Mutating a minibinder against Cmr5

The target was Cmr5, a bacterial protein associated with the type III-B CRISPR RAMP module. The site was a mostly helical surface carrying both nonpolar and charged side chains.

Target sequence: MFCPLQPREPVVNAKSPPKQTWEQQRAKHAWDTVSKLTGDKERKEFGTQAKKLPVRILTSGLGPSLAFLRAKKYAPELSKALNDWIKECAWAKRATETSGADADLMQKIIHGDAEFLRLATDECMAYLQWLVRFAEAADLVDTE

Starting minibinder, 63 residues: GDDDDDDDDDEARMRRENWKKSKIIELMQQFQEQAGRLDEDDEEEFSRLARIYSEKIRAVKNA

Predicted structure:
Amino acid sequence: MFCPLQPREPVVNAKSPPKQTWEQQRAKHAWDTVSKLTGDKERKEFGTQAKKLPVRILTSGLGPSLAFLRAKKYAPELSKALNDWIKECAWAKRATETSGADADLMQKIIHGDAEFLRLATDECMAYLQWLVRFAEAADLVDTE
Amino acid sequence: GDDDDDDDDDEARMRRENWKKSKIIELMQQFQEQAGRLDEDDEEEFSRLARIYSEKIRAVKNA
Repeated sequence: MFCPLQPREPVVNAKSPPKQTWEQQRAKHAWDTVSKLTGDKERKEFGTQAKKLPVRILTSGLGPSLAFLRAKKYAPELSKALNDWIKECAWAKRATETSGADADLMQKIIHGDAEFLRLATDECMAYLQWLVRFAEAADLVDTE
Repeated sequence: GDDDDDDDDDEARMRRENWKKSKIIELMQQFQEQAGRLDEDDEEEFSRLARIYSEKIRAVKNA
């Protein structure tokens, strides 16, 4: 019943690119994502895959790692969360307008340049740290 | 209608880039199909497939 994880005041400016604003917005988005998980199977799959994904990204790259999640159909809310969060980033919105497509994250990685891949990888890694922390706090990840 | 004959080189370049984008989509779809057949614990084969397809996609982007 006692859940002191909520911040006292929400961060107000989501469109600005300052690092401090991004980190606070990133953490809030990650918490909202974990808090929306309702099914026991869905929650367990989300936690397991969120813990595995950073290692796969580091060893095999962001694109193949997301393609693997899609191929296995594991934790669809994880893939959706990454896609939705990247769409909130100002640099990703400019790339979407330039591309002229409402492409998801994998499409943007496939068609984007090396700078987009670097930014998306760094951002996904930072966002995943929050997802894993919150999934562990919500007992979604089997630690043992 | 009216035509711009000076656009032939640009049109050919755009067609080649569109072909590259289509080929990259096809390669990623092939990766997804093969990766979908793997056991989830087969990390060695996943890494091998990911490397192979990442190299193929990079080659298409640089061609």

All structures and outcomes came from computed models of the complex, and none was measured.

Design 1 put Phe46Trp into helix 2 of the starting binder, which loosened its predicted grip on the target. Neither binder could be placed reliably on Cmr5, so no contact explained why the larger aromatic ring did worse.

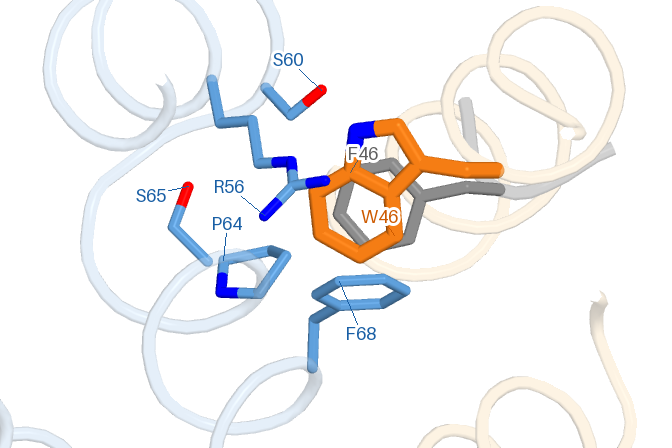
Phe46Trp, with the old side chain in gray, the new one in orange and target residues Arg56, Ser60, Pro64, Ser65 and Phe68 in blue. Each close-up shows one of several predicted models, with close polar atoms joined by dashes; the text counts only contacts that most of the models share.

The modelled interaction of design 2, Gln32Val in helix 1, lost strength against the starting binder. Valine lacks glutamine's amide and suits a helix less well, but both poses were uncertain and the cause stayed open.

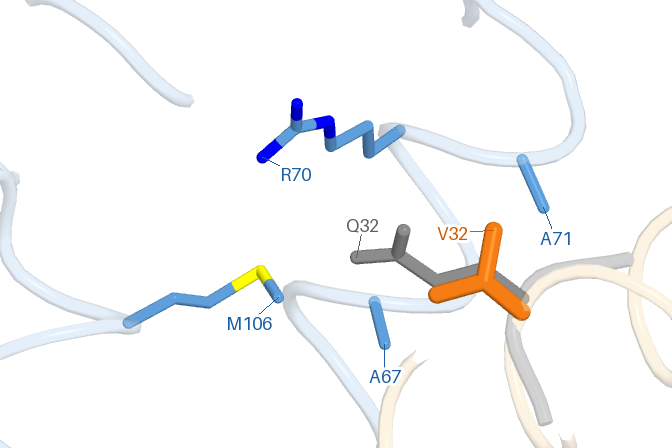
Gln32Val with target residues Ala67, Arg70, Ala71 and Met106.

Design 3, the binder with Ala50Val in helix 2, was predicted to underperform the starting binder. A methyl group had become a branched side chain, and there was no dependable pose to show what the added bulk met.

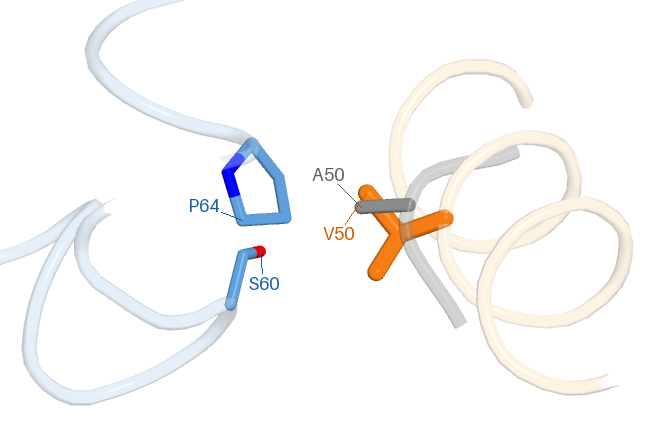
Ala50Val with target residues Ser60 and Pro64.

Grafting Lys21Tyr onto helix 1 in design 4 loosened the computed grip. The exchange of a flexible, positive side chain for an aromatic one left the placement unresolved, and the starting sequence remained the best design so far.

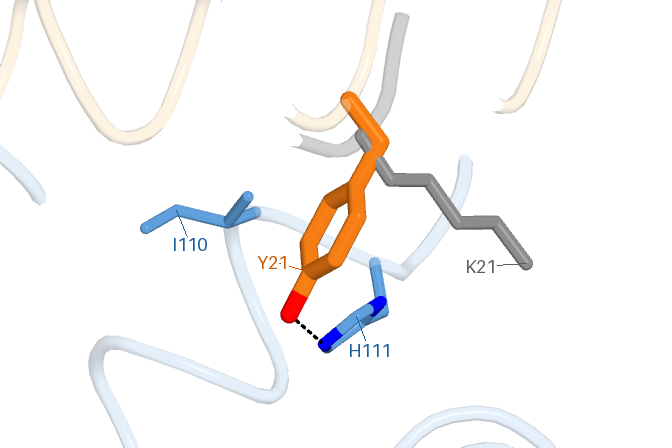
Lys21Tyr with target residues Ile110 and His111.

The predicted interaction of design 5, Ile25Asp in helix 1, gained strength over the starting binder. The complex now had a well-defined pose, in which Asp25 hydrogen-bonded to target His111. A carboxylate can accept a hydrogen bond from histidine and isoleucine cannot, which may have helped fix the helix in place. Ile25Asp was carried forward.

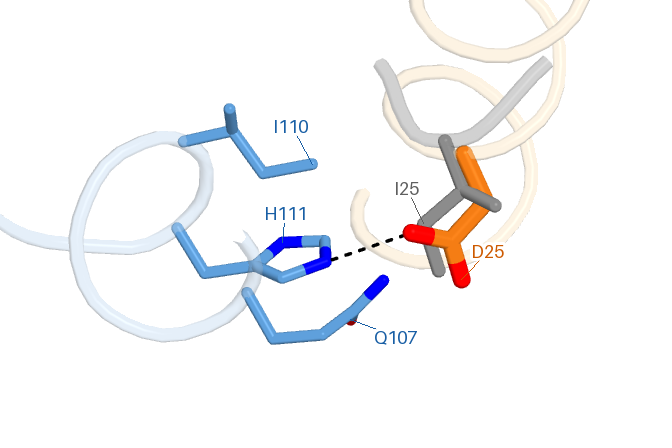
Ile25Asp with target residues Gln107, Ile110 and His111.

Design 6, with Lys21Gln in helix 1 and Glu40Tyr in the loop between the helices, was predicted to underperform the best design so far. Gln21 rested against target His111, as the lysine had. Glu40 had formed a salt bridge with target Lys52 and had both touched and hydrogen-bonded to Tyr74. Tyr40 instead lay against target Gln49, Lys52 and Tyr74, with a backbone hydrogen bond to Arg56. Losing the glutamate's polar contacts may have mattered, but this design could not separate the two mutations.

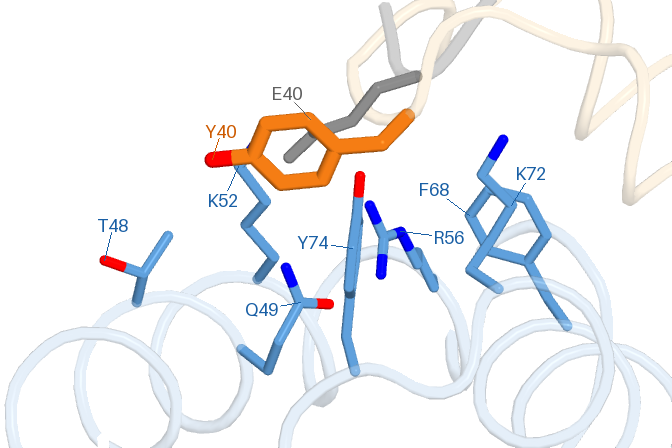
Glu40Tyr with target residues including Gln49, Lys52, Arg56 and Tyr74.

Introducing Phe46Asn in design 7 loosened the modelled grip. In the best design so far, Phe46 reached from helix 2 to sit against target Arg56, Ser60, Pro64 and Phe68. With asparagine the pose became uncertain, probably because a small polar amide could not cover that patch as the phenyl ring had.

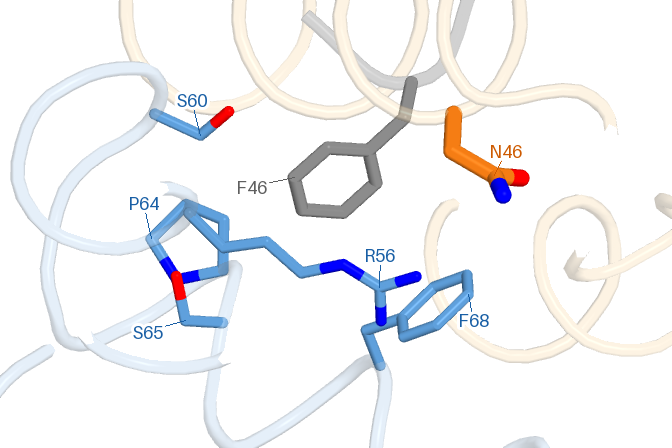
Phe46Asn with target residues Arg56, Ser60, Pro64, Ser65 and Phe68.

The computed interaction of design 8, Asp25Pro, lost a great deal of strength against the best design so far. The binder no longer had a clear placement. Proline could not supply the side-chain hydrogen bond to target His111, and because it lacks a backbone NH it may also have distorted helix 1.

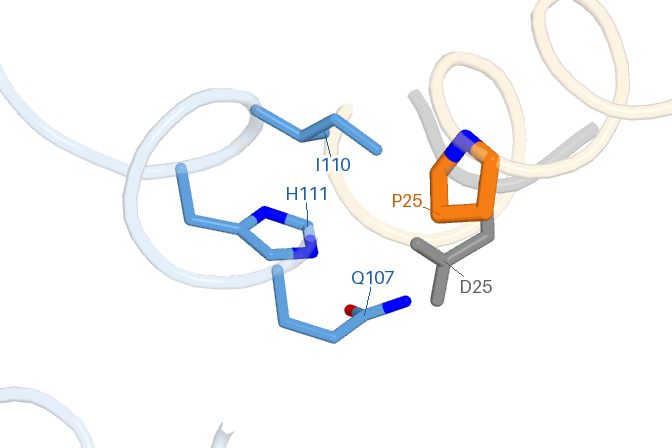
Asp25Pro with target residues Gln107, Ile110 and His111.

Design 9, the binder with Leu38Asp in the connecting loop, roughly matched the best design so far in predicted binding. Leu38 had made a backbone hydrogen bond to target Lys72, whereas Asp38 only grazed that residue. Binder Gly36 also lost its backbone hydrogen bond to Lys72, and binder Glu40 lost its salt bridge to target Lys52 and its packing against Tyr74. Binder Phe46 gained contact with target Ser65. The even result suggested some tolerance in the loop contacts, and the mutation was not kept.

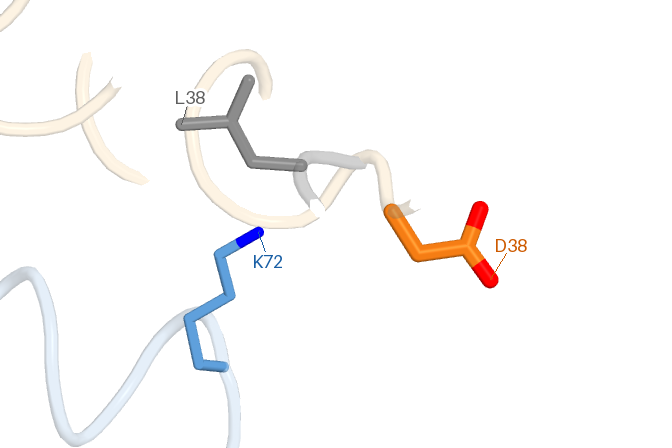
Leu38Asp with target Lys72, the old binder superimposed on the new pose.

Grafting Asp25Tyr and Ala50Leu together onto the best design so far, in design 10, greatly loosened its predicted grip. Asp25 had bonded to target His111 and Ala50 had sat against target Pro64, but the variant found no reliable pose. Loss of the carboxylate, crowding at Pro64, or both could have been responsible.

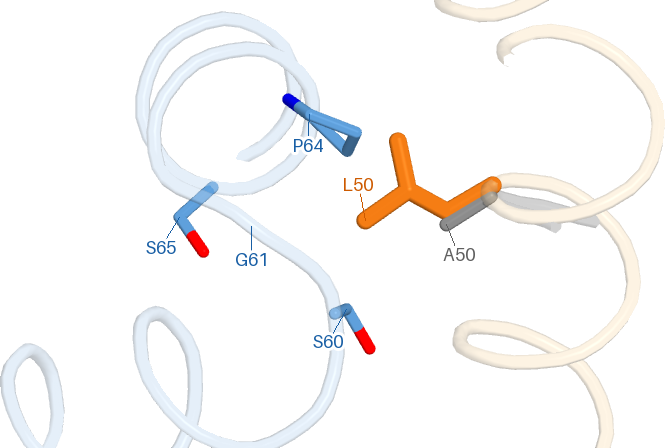
Ala50Leu with target residues Ser60, Gly61, Pro64 and Ser65, the variant superimposed on the earlier design's pose.

The modelled interaction of design 11, Phe46His, was far weaker than that of the best design so far. The packing against target Arg56, Ser60, Pro64 and Phe68 gave way to an uncertain placement. Histidine is aromatic but smaller and more polar than phenylalanine, so a flat ring alone appeared insufficient for this patch.

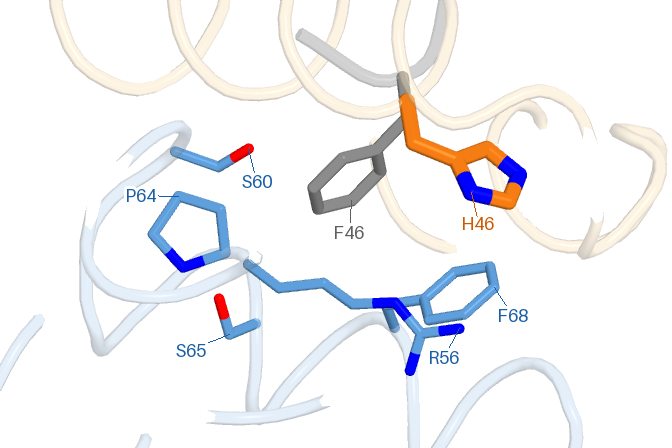
Phe46His with target residues Arg56, Ser60, Pro64, Ser65 and Phe68.

Design 12, the binder with Asp25Gly and Phe46Tyr, was predicted to fall far short of the best design so far. Its pose was unresolved. Glycine removed the side chain that bonded to target His111 and may have destabilized helix 1, while tyrosine added a hydroxyl to the ring that had lain against target Pro64 and Phe68. The loss could not be assigned to either mutation alone.

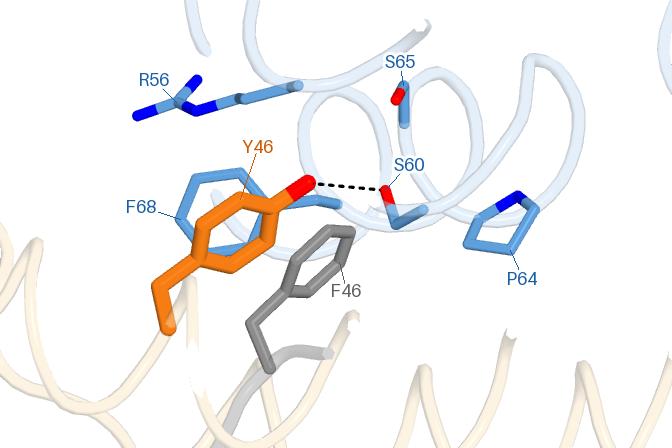
Phe46Tyr with target residues Arg56, Ser60, Pro64, Ser65 and Phe68.

Adding Glu40Tyr by itself in design 13 loosened the computed grip. Tyr40 leaned on target Lys52 and Tyr74 and made a backbone hydrogen bond to Arg56, but the salt bridge to Lys52 and the hydrogen bond to Tyr74 were gone. Binder Met28 also lost contact with target Met106. The tyrosine could therefore have accounted for design 6. Since design 9 had shed the salt bridge at no net cost, the lost hydrogen bond or a shift in packing seemed the likelier cause.

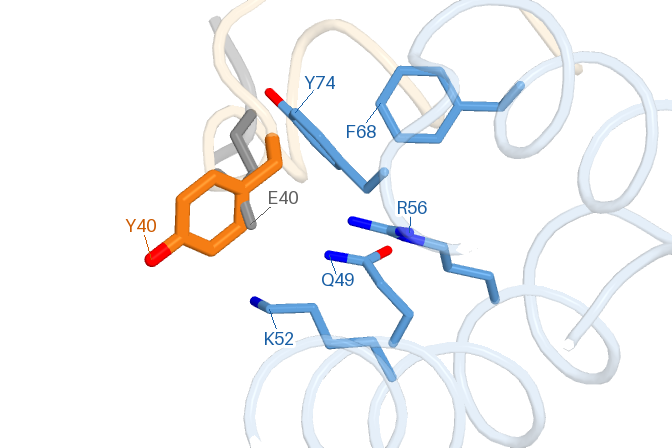
Glu40Tyr with target residues Gln49, Lys52, Arg56, Phe68 and Tyr74.

The predicted interaction of design 14, Gly36Ala near the end of helix 1, gained strength over the best design so far. Ala36 kept the backbone hydrogen bond to target Lys72 and added contact with target Ala71. The new methyl group probably filled a small nonpolar gap, and alanine may also have steadied the helix. Gly36Ala was carried forward with Ile25Asp.

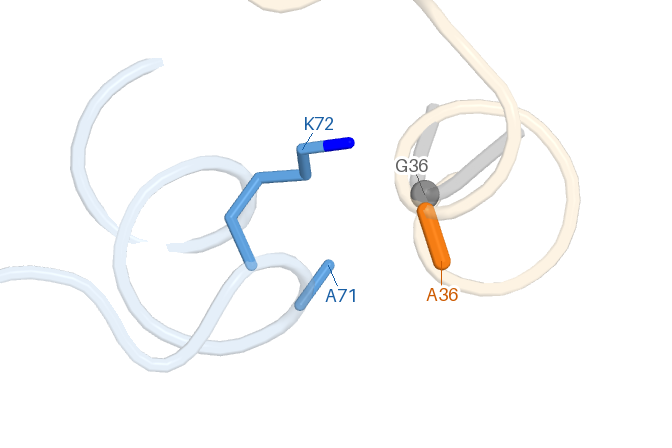
Gly36Ala with target residues Ala71 and Lys72.

Design 15, the binder with Phe31Val in helix 1, was predicted to underperform the best design so far by a wide margin. Phe31 had covered target Pro64 and Ala67, and with valine the binder could not be placed with confidence. Valine is also nonpolar, so the missing property was probably the reach and area of the ring.

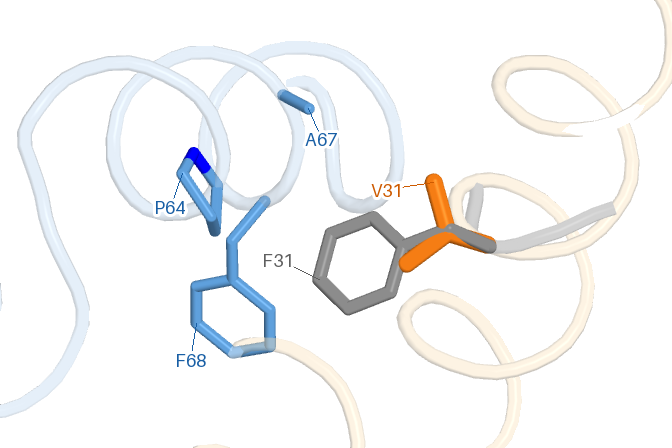
Phe31Val with target residues Pro64, Ala67 and Phe68, the variant superimposed on the earlier design's pose.

Grafting Ile24Val and Ala35Val onto helix 1 in design 16 greatly improved the modelled grip. Val24 lay against target Ile110 and His111, as the isoleucine had. Ala35 had touched only target Phe68, whereas Val35 also reached Ala71 and made a backbone hydrogen bond to Lys72. Binder Gln32 gained contact with target Arg70. The new contacts suggested a closer nonpolar fit around position 35, but neither mutation was tested alone, so the credit belonged to the pair. Both were carried forward.

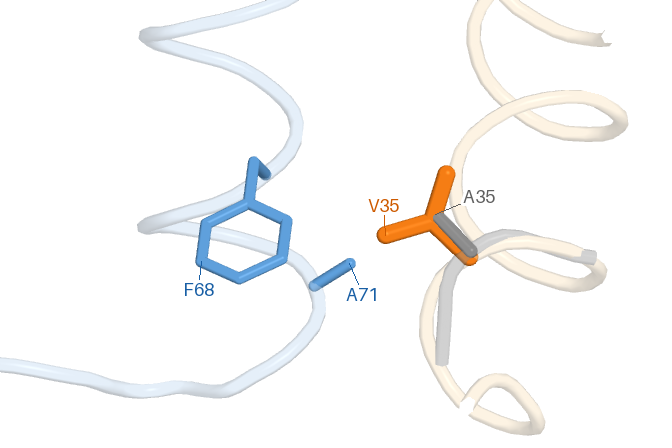
Ala35Val with target residues Phe68 and Ala71.

The computed interaction of design 17, Asp3Pro, kept about the strength of the best design so far. Position 3 lay in the binder's acidic N-terminal loop and made no lasting contact with the target as either residue, which probably explained the indifference. The mutation was not kept.

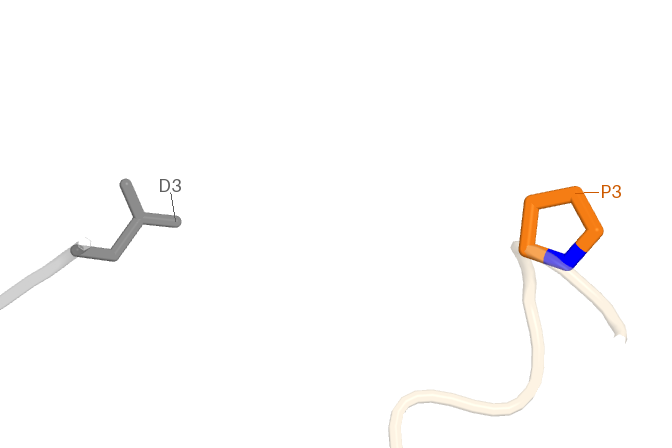
Asp3Pro, the old binder superimposed on the new pose, with no target residue near enough to be drawn.

Design 18, the binder with Ala50Ser in helix 2, was predicted to bind about as well as the best design so far. Ser50 kept alanine's contact with target Pro64. Elsewhere, binder Glu40 gained a salt bridge to target Lys52, while binder Met28 lost contact with target Ala67 and binder Ser47 lost its hydrogen bond to target Ser60. Serine was apparently small enough to fit, but it offered no net gain and was not kept.

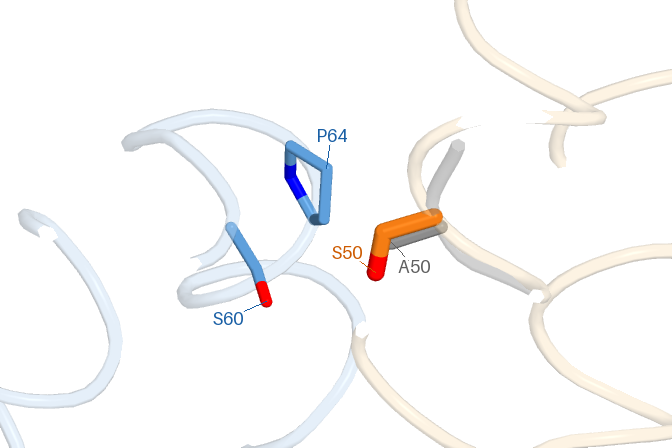
Ala50Ser with target residues Ser60 and Pro64.

The best design overall was design 16, carrying Ile24Val, Ile25Asp, Ala35Val and Gly36Ala. Its predicted binding was far better than that of the starting binder, and its interface was modelled with confidence.

Final sequence: GDDDDDDDDDEARMRRENWKKSKVDELMQQFQEQVARLDEDDEEEFSRLARIYSEKIRAVKNA

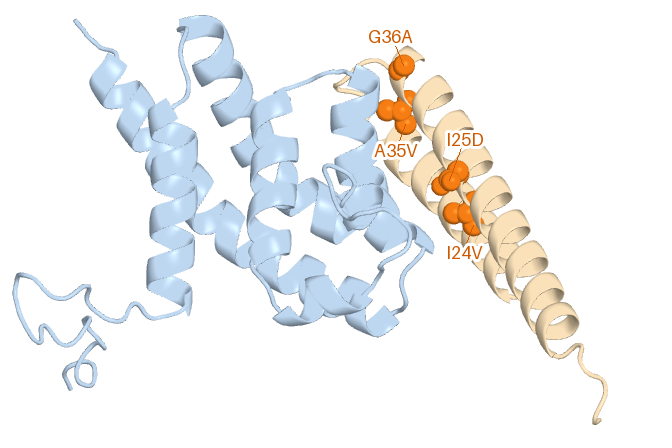
The whole final complex, with the target in pale blue, the binder in pale orange and the side chains that differ from the start as orange spheres.

Against Cmr5, the predictions favored nonpolar cover for target Pro64, Ala67, Phe68 and Ala71. The binder supplied it with phenylalanines at positions 31 and 46, valine at 35, alanine at 36 and a small residue at 50, where alanine and serine both served. Binder Val24 and Met28 extended the packing toward target Ile110 and Met106, and binder Gln32 lay along target Ala67, Arg70 and Ala71.

Around that core, the predictions favored polar partners, most clearly aspartate at binder position 25 for target His111, and glutamate over tyrosine at 40 for target Tyr74. Binder residues 35, 36 and 38 made backbone hydrogen bonds to target Lys72. The final model also paired binder Glu43 with target Arg56, Ser47 with target Ser60, and Lys61 with the backbone of target Ile110 and Gly112, although no mutation tested those positions.

The predictions argued against replacing Phe46 with a larger or more polar side chain, shortening Phe31 to valine, or putting proline at position 25. Bulk at position 50, tyrosine at 21 and valine at 32 also looked best avoided, though that evidence came from uncertain poses or paired mutations.